Shaping a nanobody against a DUF4087 domain-containing protein

A glutamate projects from a short acidic helix of the target, a DUF4087 domain-containing protein from Gammaproteobacteria. Methionines lie close by, and strands and loops complete the site. All the structures and binding outcomes described here come from prediction, and none has been measured.

Target sequence: MRYLILGLLCTLAFSAMSAEKRCGWLVNPTPANLWLIDGTGTWTISIQGTGFIDEDSMDKMPTIDEKEFVRTNGNYGFSCVCLVVRVDKEKSSIRNIYGGEQLLLKQCLEDPQIHNKMPFPQIHNEMPLR

Starting nanobody: QVQLVESGGGLVQPGGSLRLSCAASGSVSDIYTMGWYRQAPGEQRESVASMLGPDGARYADSVKGRFTISRDNAKNTVALQMNSLKPEDTAVYYCHALDNIRGSFLRYWGQGTQVTVSS

Backbone model:
């Protein structure tokens, strides 16, 4: 009984430290509010006023091409990305970003695990798809 | 397209104080973070203090309790009050800002201001 519990705790600890690639909707609807919606959930990157992610991780964010970015307000909106991250599953947050790349919007729209998780679903007909 | 201008560097005796100031101009409406890095000769540039909105200050362990960062978001300025200065604080201090545009960040740097804490 005691070895099984101890063995399980050790396994969980190793899993929590791995970096992993996560792909989905990168959402920035307002200043300094930023999260990633992938097939498994919503992962907070930044909340205005708290400074959730470190500056080294901010420097690893991909540059976002306007042609594959859906504007909802001025310079804010959403895009499709893959990020290499370490998450905190208890807080549903991203702890670190090690790199990333922008994808075409259609790549998220055609992914069965994430296409129905698009933010602002009523603007679907206004997106610059093809 | 953010320009940063620092001021307030100089020569000071150990135990003294300096106040650095930095003003941002240009496309400033989307600035997320403002703060200070420093670089001593032969060292890598290191974070000193950062201001993430009105309430979010972070400090390097080596300056906690001695340095205070403050930010005026209306004027897009950031200041660093440096008290109890030590010779190891000698460095070029750089203002920086991070924009938040299109779900990403772009960092801008000032030209740097020399701080020298002698003997």
């Amino acid at each position: 009984m005691r070895y099984l519990i101890l063995g399980l705790l050790c396994t969980l600890a190793f899993s929590a430290m791995s970096a992993e690639k996560r792909c989905g909707w990168l959402v920035n609807p307002t200043p300094a509010n930023l999260w990633l919606i992938d097939g498994t959930g919503t992962w907070t990157i930044s909340i205005q006023g708290t400074g959730f992610i470190d500056e080294d991780s901010m420097d690893k964010m991909p540059t976002i091409d306007e042609k594959e970015f859906v504007r909802t307000n001025g310079n804010y909106g959403f895009s499709c990305v893959c990020l290499v991250v370490r998450v905190d599953k208890e807080k549903s947050s991203i702890r670190n970003i090690y790199g990333g790349e922008q994808l075409l919007l259609k790549q998220c729209l055609e992914d069965p695990q994430i296409h129905n998780k698009m933010p602002f679903p009523q603007i679907h007909n206004e997106m610059p798809l093809r | 397209q953010v320009q940063l201008v620092e001021s307030g560097g100089g020569l000071v005796q150990p135990g003294g104080s300096l106040r650095l100031s930095c003003a941002a101009s240009g496309s400033v409406s989307d600035i997320y973070t403002m703060g200070w890095y420093r670089q001593a000769p032969g060292e890598q540039r290191e974070s000193v203090a950062s201001m993430l909105g009105p309430d979010g200050a972070r400090y390097a362990d080596s300056v906690k309790g001695r340095f205070t960062i403050s930010r005026d978001n209306a004027k897009n300025t950031v200041a660093l009050q440096m008290n109890s200065l030590k010779p190891e604080d000698t460095a070029v201090y750089y203002c920086h800002a991070l924009d938040n545009i299109r779900g990403s960040f772009l960092r801008y740097w000032g030209q740097g201001t020399q701080v020298t804490v002698s003997s």

Numbering runs sequentially along each chain and follows no antibody scheme. The glutamate is target E55. At the outset it accepts hydrogen bonds from nanobody Y37 and S50, while nanobody R107 forms salt bridges with it and with target D59. Nanobody F105 rests against target L34, M58 and M61. Each candidate is made from the current lead and compared with it.

The first candidate carries G56N in CDR2, and the predicted outcome for engagement of the target is essentially no change. Neither glycine nor asparagine holds a steady contact, so the new amide apparently finds no partner in this arrangement. The starting design remains the current lead.

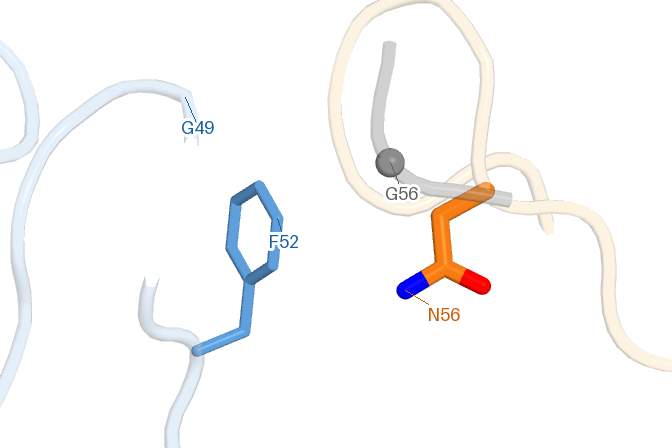
G56N near target G49 and F52, with the old side chain in gray, the new one in orange and target residues in blue. The close-ups each come from a single predicted structure, whose polar contacts are dashed; the discussion ignores those that don't recur across predictions.

D30S in CDR1 has a computed consequence for complex formation: a gain. The aspartate hydrogen-bonds to target N75 and Y76, whereas serine only grazes Y76, and nanobody R102 also lets go of target I64. These losses do not explain the gain, though shedding a charge beside an acidic target may help. D30S enters the current lead.

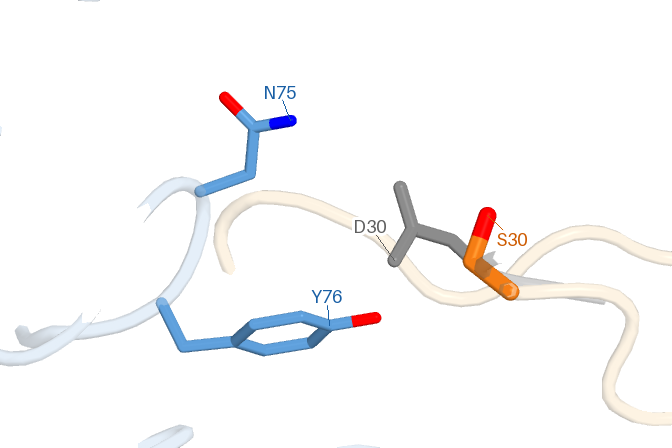
D30S beside target N75 and Y76.

Together, L98N and R107N in CDR3 likely disfavor complex formation strongly. In the lead, the leucine lies against target E55 and M58, and the arginine pairs with E55 and D59. Asparagine offers neither a hydrophobic surface nor a positive charge, and no reliable bound arrangement emerges. Either mutation could be responsible, and both are dropped.

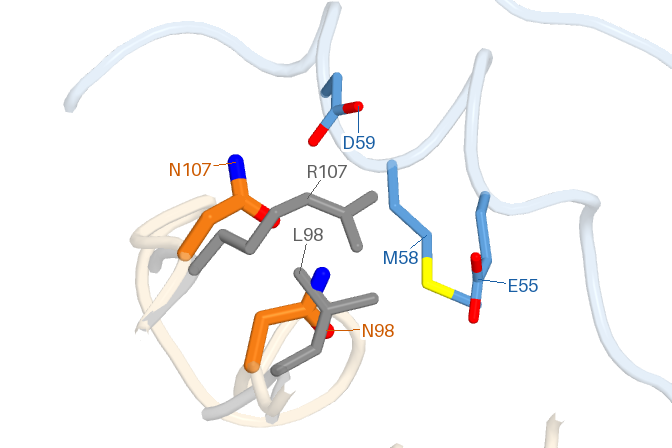
L98N and R107N, overlaid on the earlier design's pose, with target E55, M58 and D59.

For H96I, at the base of CDR3, the predicted outcome is a large loss of engagement. The histidine only brushes target E55, yet with isoleucine the nanobody cannot be placed with confidence. So light a contact hardly explains this. A branched hydrocarbon may be a poor neighbor for the carboxylate, or histidine may support the loop. H96 stays.

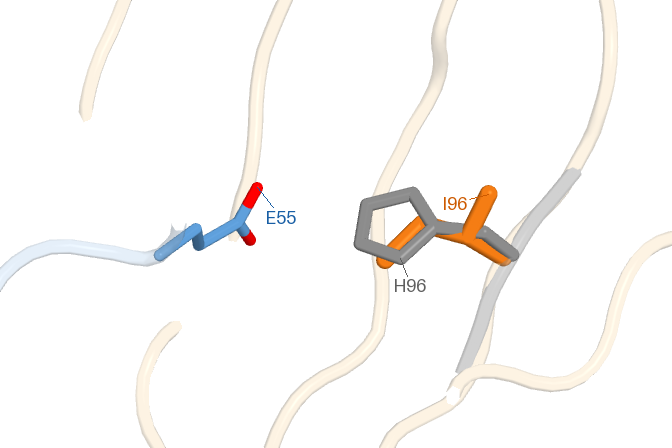
H96I near target E55.

Combining R58E in CDR2 with I101V in CDR3 brings a modelled loss in complex formation. Valine lies against target N75 just as isoleucine does. The arginine lightly touches target F52 and D54, and the glutamate reaches only F52. Repulsion from D54 is plausible, but the smaller valine may contribute too. The lead is unchanged.

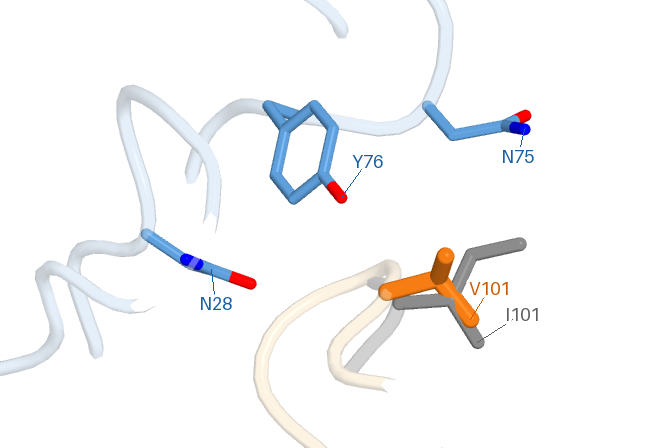
I101V with target N28, N75 and Y76.

N100I with R107Y, both in CDR3, likely disfavors complex formation by a wide margin. The lead's N100 hydrogen-bonds to target N28 and the backbone of A32, which an isoleucine side chain cannot do. Tyrosine likewise cannot replace the arginine's salt bridges to target E55 and D59. No dependable complex is obtained, and the pair is discarded.

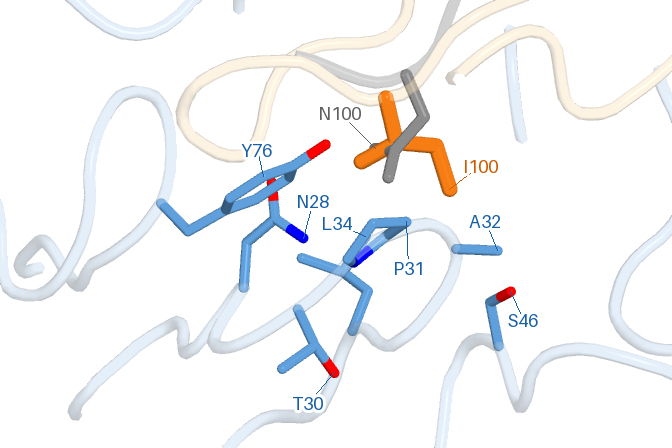
N100I among target N28, P31, A32 and Y76.

With T33S in CDR1 and D99L in CDR3, the predicted outcome for engagement is a large improvement. Threonine only skims target E55 and M58, while serine hydrogen-bonds to E55. Position 99 makes no steady contact either way, so leucine may act through loop shape or the removal of negative charge.

The nanobody also settles differently. Its Y37 bonds to target D56, its L52 meets target A32 and its R58 meets target F52, while Y32 and N100 give up their contacts with A32. The credit cannot be divided here, and both mutations join the current lead.

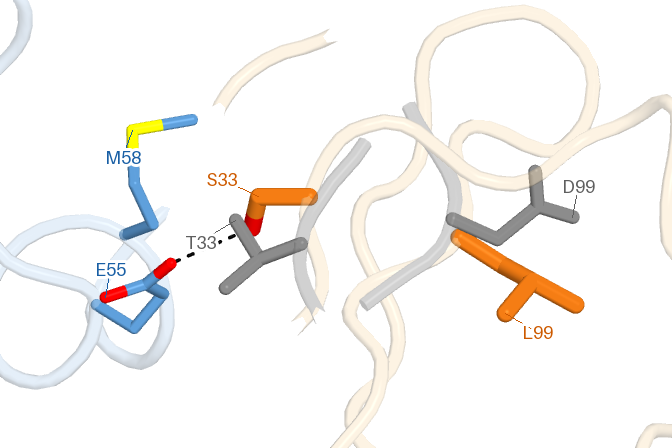
T33S and D99L, shown with target E55 and M58.

L52A and G56N in CDR2 have a joint computed consequence: poorer complex formation. The leucine spans target A32 and F52, but alanine keeps only F52. Position 56 just grazes F52 whether it is glycine or asparagine. The lost hydrophobic reach is the more visible explanation, although it is not tested alone. Neither mutation is kept.

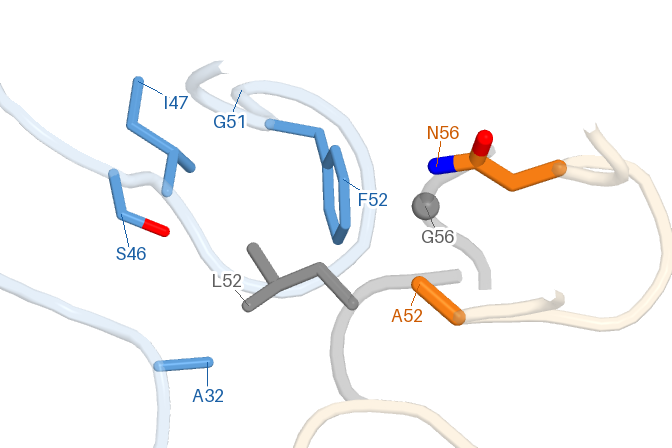
L52A and G56N near target A32, I47 and F52.

L52R in CDR2 with G103L in CDR3 likely disfavors complex formation. Arginine retains target F52 and bonds to the backbone of I53, but leaves A32. Where glycine skims target I64 and F69, leucine fills a broad patch that also includes L26, V27, N28 and F78. The nanobody shifts, however, and its S33, S50 and Y37 lose their hydrogen bonds to target E55 and D56. New packing apparently need not repay a weaker hold on the helix, and the lead stands.

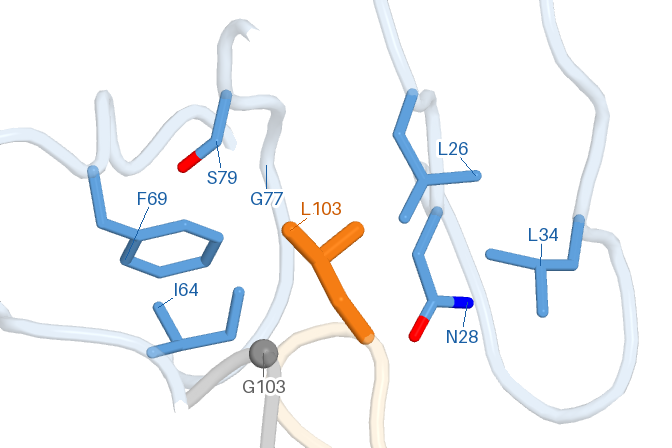
G103L among target L26, N28, I64 and F69.

The predicted outcome of S33T with F105M is a large loss of engagement. Threonine makes no steady contact in place of the serine's bond to target E55. In CDR3, phenylalanine covers target L34, M58 and M61, whereas methionine reaches only M58, suggesting that this patch suits a broad, rigid ring. The nanobody moves as well, separating its Y37 from target D56. Both mutations are set aside.

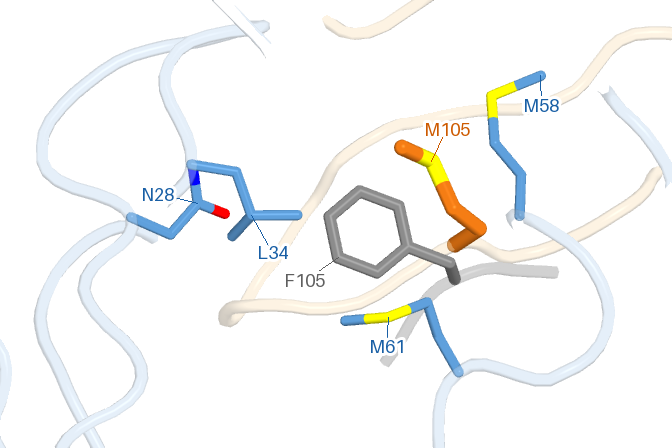
F105M with target L34, M58 and M61.

L52F and R107K together bring a steep computed loss in complex formation. Phenylalanine trades target A32 for D54 and E55 while keeping F52, which puts a nonpolar ring beside acidic groups. The arginine engages target E55, D56 and D59, but lysine holds only D59. Its single amine may be unable to span the helix as a guanidinium group does. The lead keeps L52 and R107.

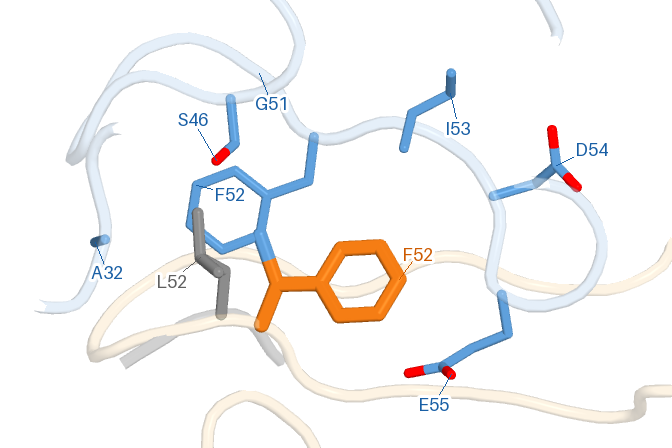
L52F near target A32, F52, D54 and E55.

S33T paired with G56N likely favors complex formation. This time threonine preserves the hydrogen bond to target E55 and adds packing against E55 and F52. Asparagine, replacing a glycine that scarcely reaches F52, bonds to the backbone of target I47 and lies against G49 and F52. Both mutations have appeared in unsuccessful candidates, so their value seems to depend on their neighbors and on how the nanobody sits. This becomes the current lead.

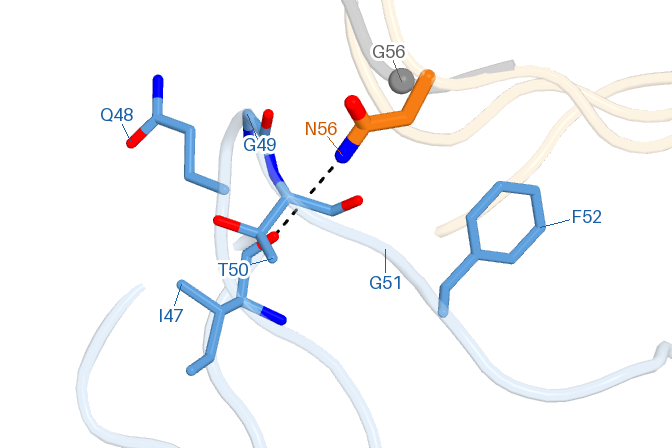
G56N beside target I47, G49 and F52.

For R107S, the predicted outcome is a large loss of engagement. The arginine bonds to the backbone of target E55 and forms salt bridges with E55 and D59, while serine manages only a hydrogen bond to D59. Nanobody Y37 and R102 lose contacts too. This single mutation isolates the importance of R107, probably a matter of both charge and reach, and the arginine stays.

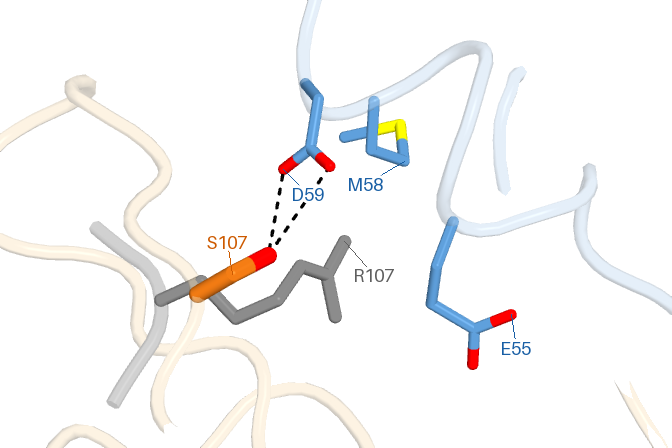
R107S facing target E55, M58 and D59.

Y32T in CDR1 and D55N in CDR2 have a marked computed consequence: much poorer complex formation. Tyrosine hydrogen-bonds to target S46 and rests against S46 and M58, but the shorter threonine merely brushes P31 and Y76. The neighboring nanobody T33 also loses target F52 and E55. Position 55 goes from a faint touch on target G49 to no steady contact, so the tyrosine is the likelier cause. The pair is rejected.

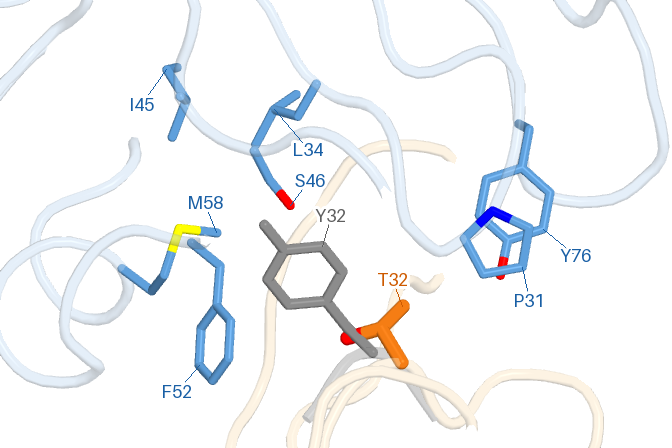
Y32T with target P31, S46, M58 and Y76.

R102Y with F105S, both in CDR3, likely disfavors complex formation severely. Tyrosine keeps the arginine's packing against target E66, F69, R71 and N75, but exchanges the E66 salt bridge for hydrogen bonds to E66 and R71. Serine bonds to the backbone of target M58 and abandons L34 and M61, and the nanobody shifts. The uncovered hydrophobic patch recalls F105M, although neither candidate changes F105 alone. The lead is retained.

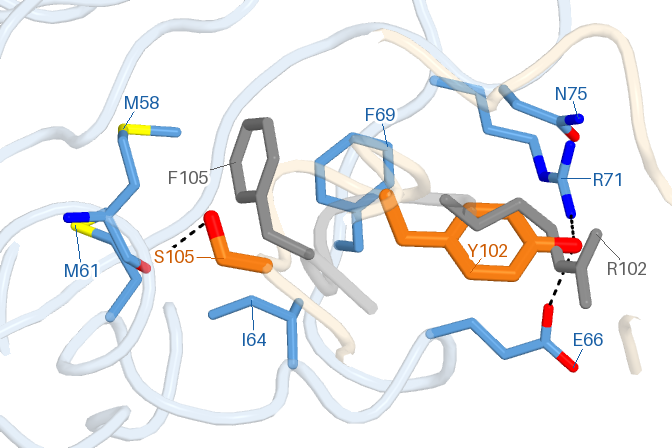
R102Y and F105S with target M58, M61, E66, F69 and R71.

The predicted outcome of N56G with S104R is a large loss of engagement. Glycine gives up the asparagine's bond to target I47 and its packing on G49, and only grazes F52. In CDR3, serine bonds to the backbone of target I64, whereas the bulky arginine only skims T63 and I64. Each mutation removes a backbone anchor, so both may contribute, and neither is adopted.

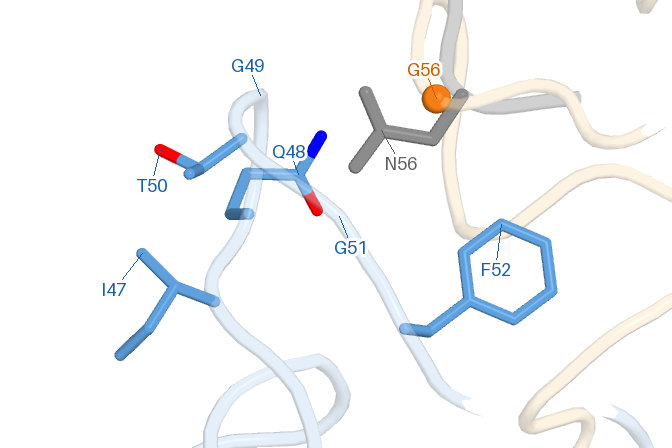
N56G beside target I47, G49 and F52.

Y32F and R58P together bring a large computed loss in complex formation. Lacking a hydroxyl, phenylalanine cannot hydrogen-bond to target S46, and it lies against A32 and S46 while leaving M58. Proline still touches target F52 but loses the arginine's bond to that backbone and its packing on I53 and D54. Proline may also distort the strand. The lead is unchanged.

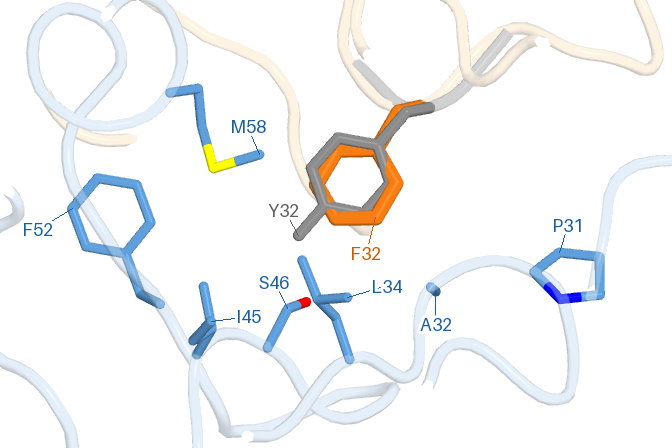
Y32F with target A32, S46 and M58.

The best design overall is the lead produced by S33T with G56N. Because position 33 has returned to threonine, it differs from the start only by D30S, G56N and D99L. Its interface is modelled with confidence, and it is predicted to engage the target far better than the starting nanobody.

Final nanobody: QVQLVESGGGLVQPGGSLRLSCAASGSVSSIYTMGWYRQAPGEQRESVASMLGPDNARYADSVKGRFTISRDNAKNTVALQMNSLKPEDTAVYYCHALLNIRGSFLRYWGQGTQVTVSS

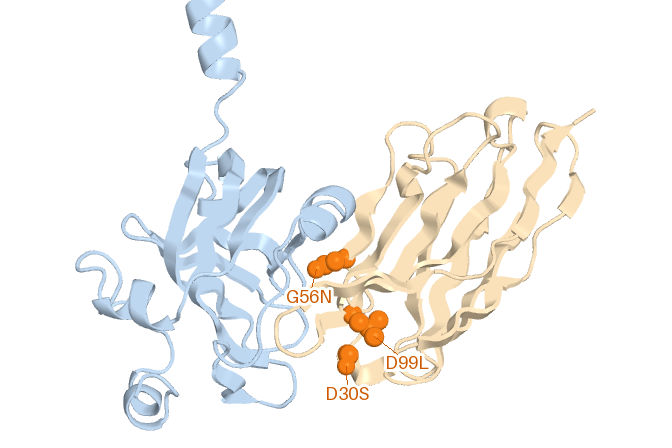
The final complex, with the target in pale blue, the nanobody in pale orange and side chains that differ from the start as orange spheres.

The predictions favor a binder that surrounds the target's acidic helix with polar and positive groups. The firmest evidence supports arginine at nanobody position 107, spanning target E55 and D59, and histidine at 96 beside E55. Small hydroxyl side chains at 33 and 50 bond to E55, and Y37 bonds to target D56.

Paired mutations give more tentative support to the surrounding positions. Target L34, M58 and M61 appear to suit the ring of nanobody F105, with L98 alongside, and target S46 suits the hydroxyl of Y32. The region around target F52 favors leucine at nanobody position 52, asparagine at 56 and arginine at 58. In CDR3, N100, R102 and S104 supply polar links to target N28, E66 and the I64 backbone.

The predictions argue against replacing R107, shrinking the aromatic residues at 32 and 105, or adding bulk that draws the nanobody off the helix. They also lean away from acidic side chains at nanobody positions 30, 58 and 99, although only position 30 is tested by itself.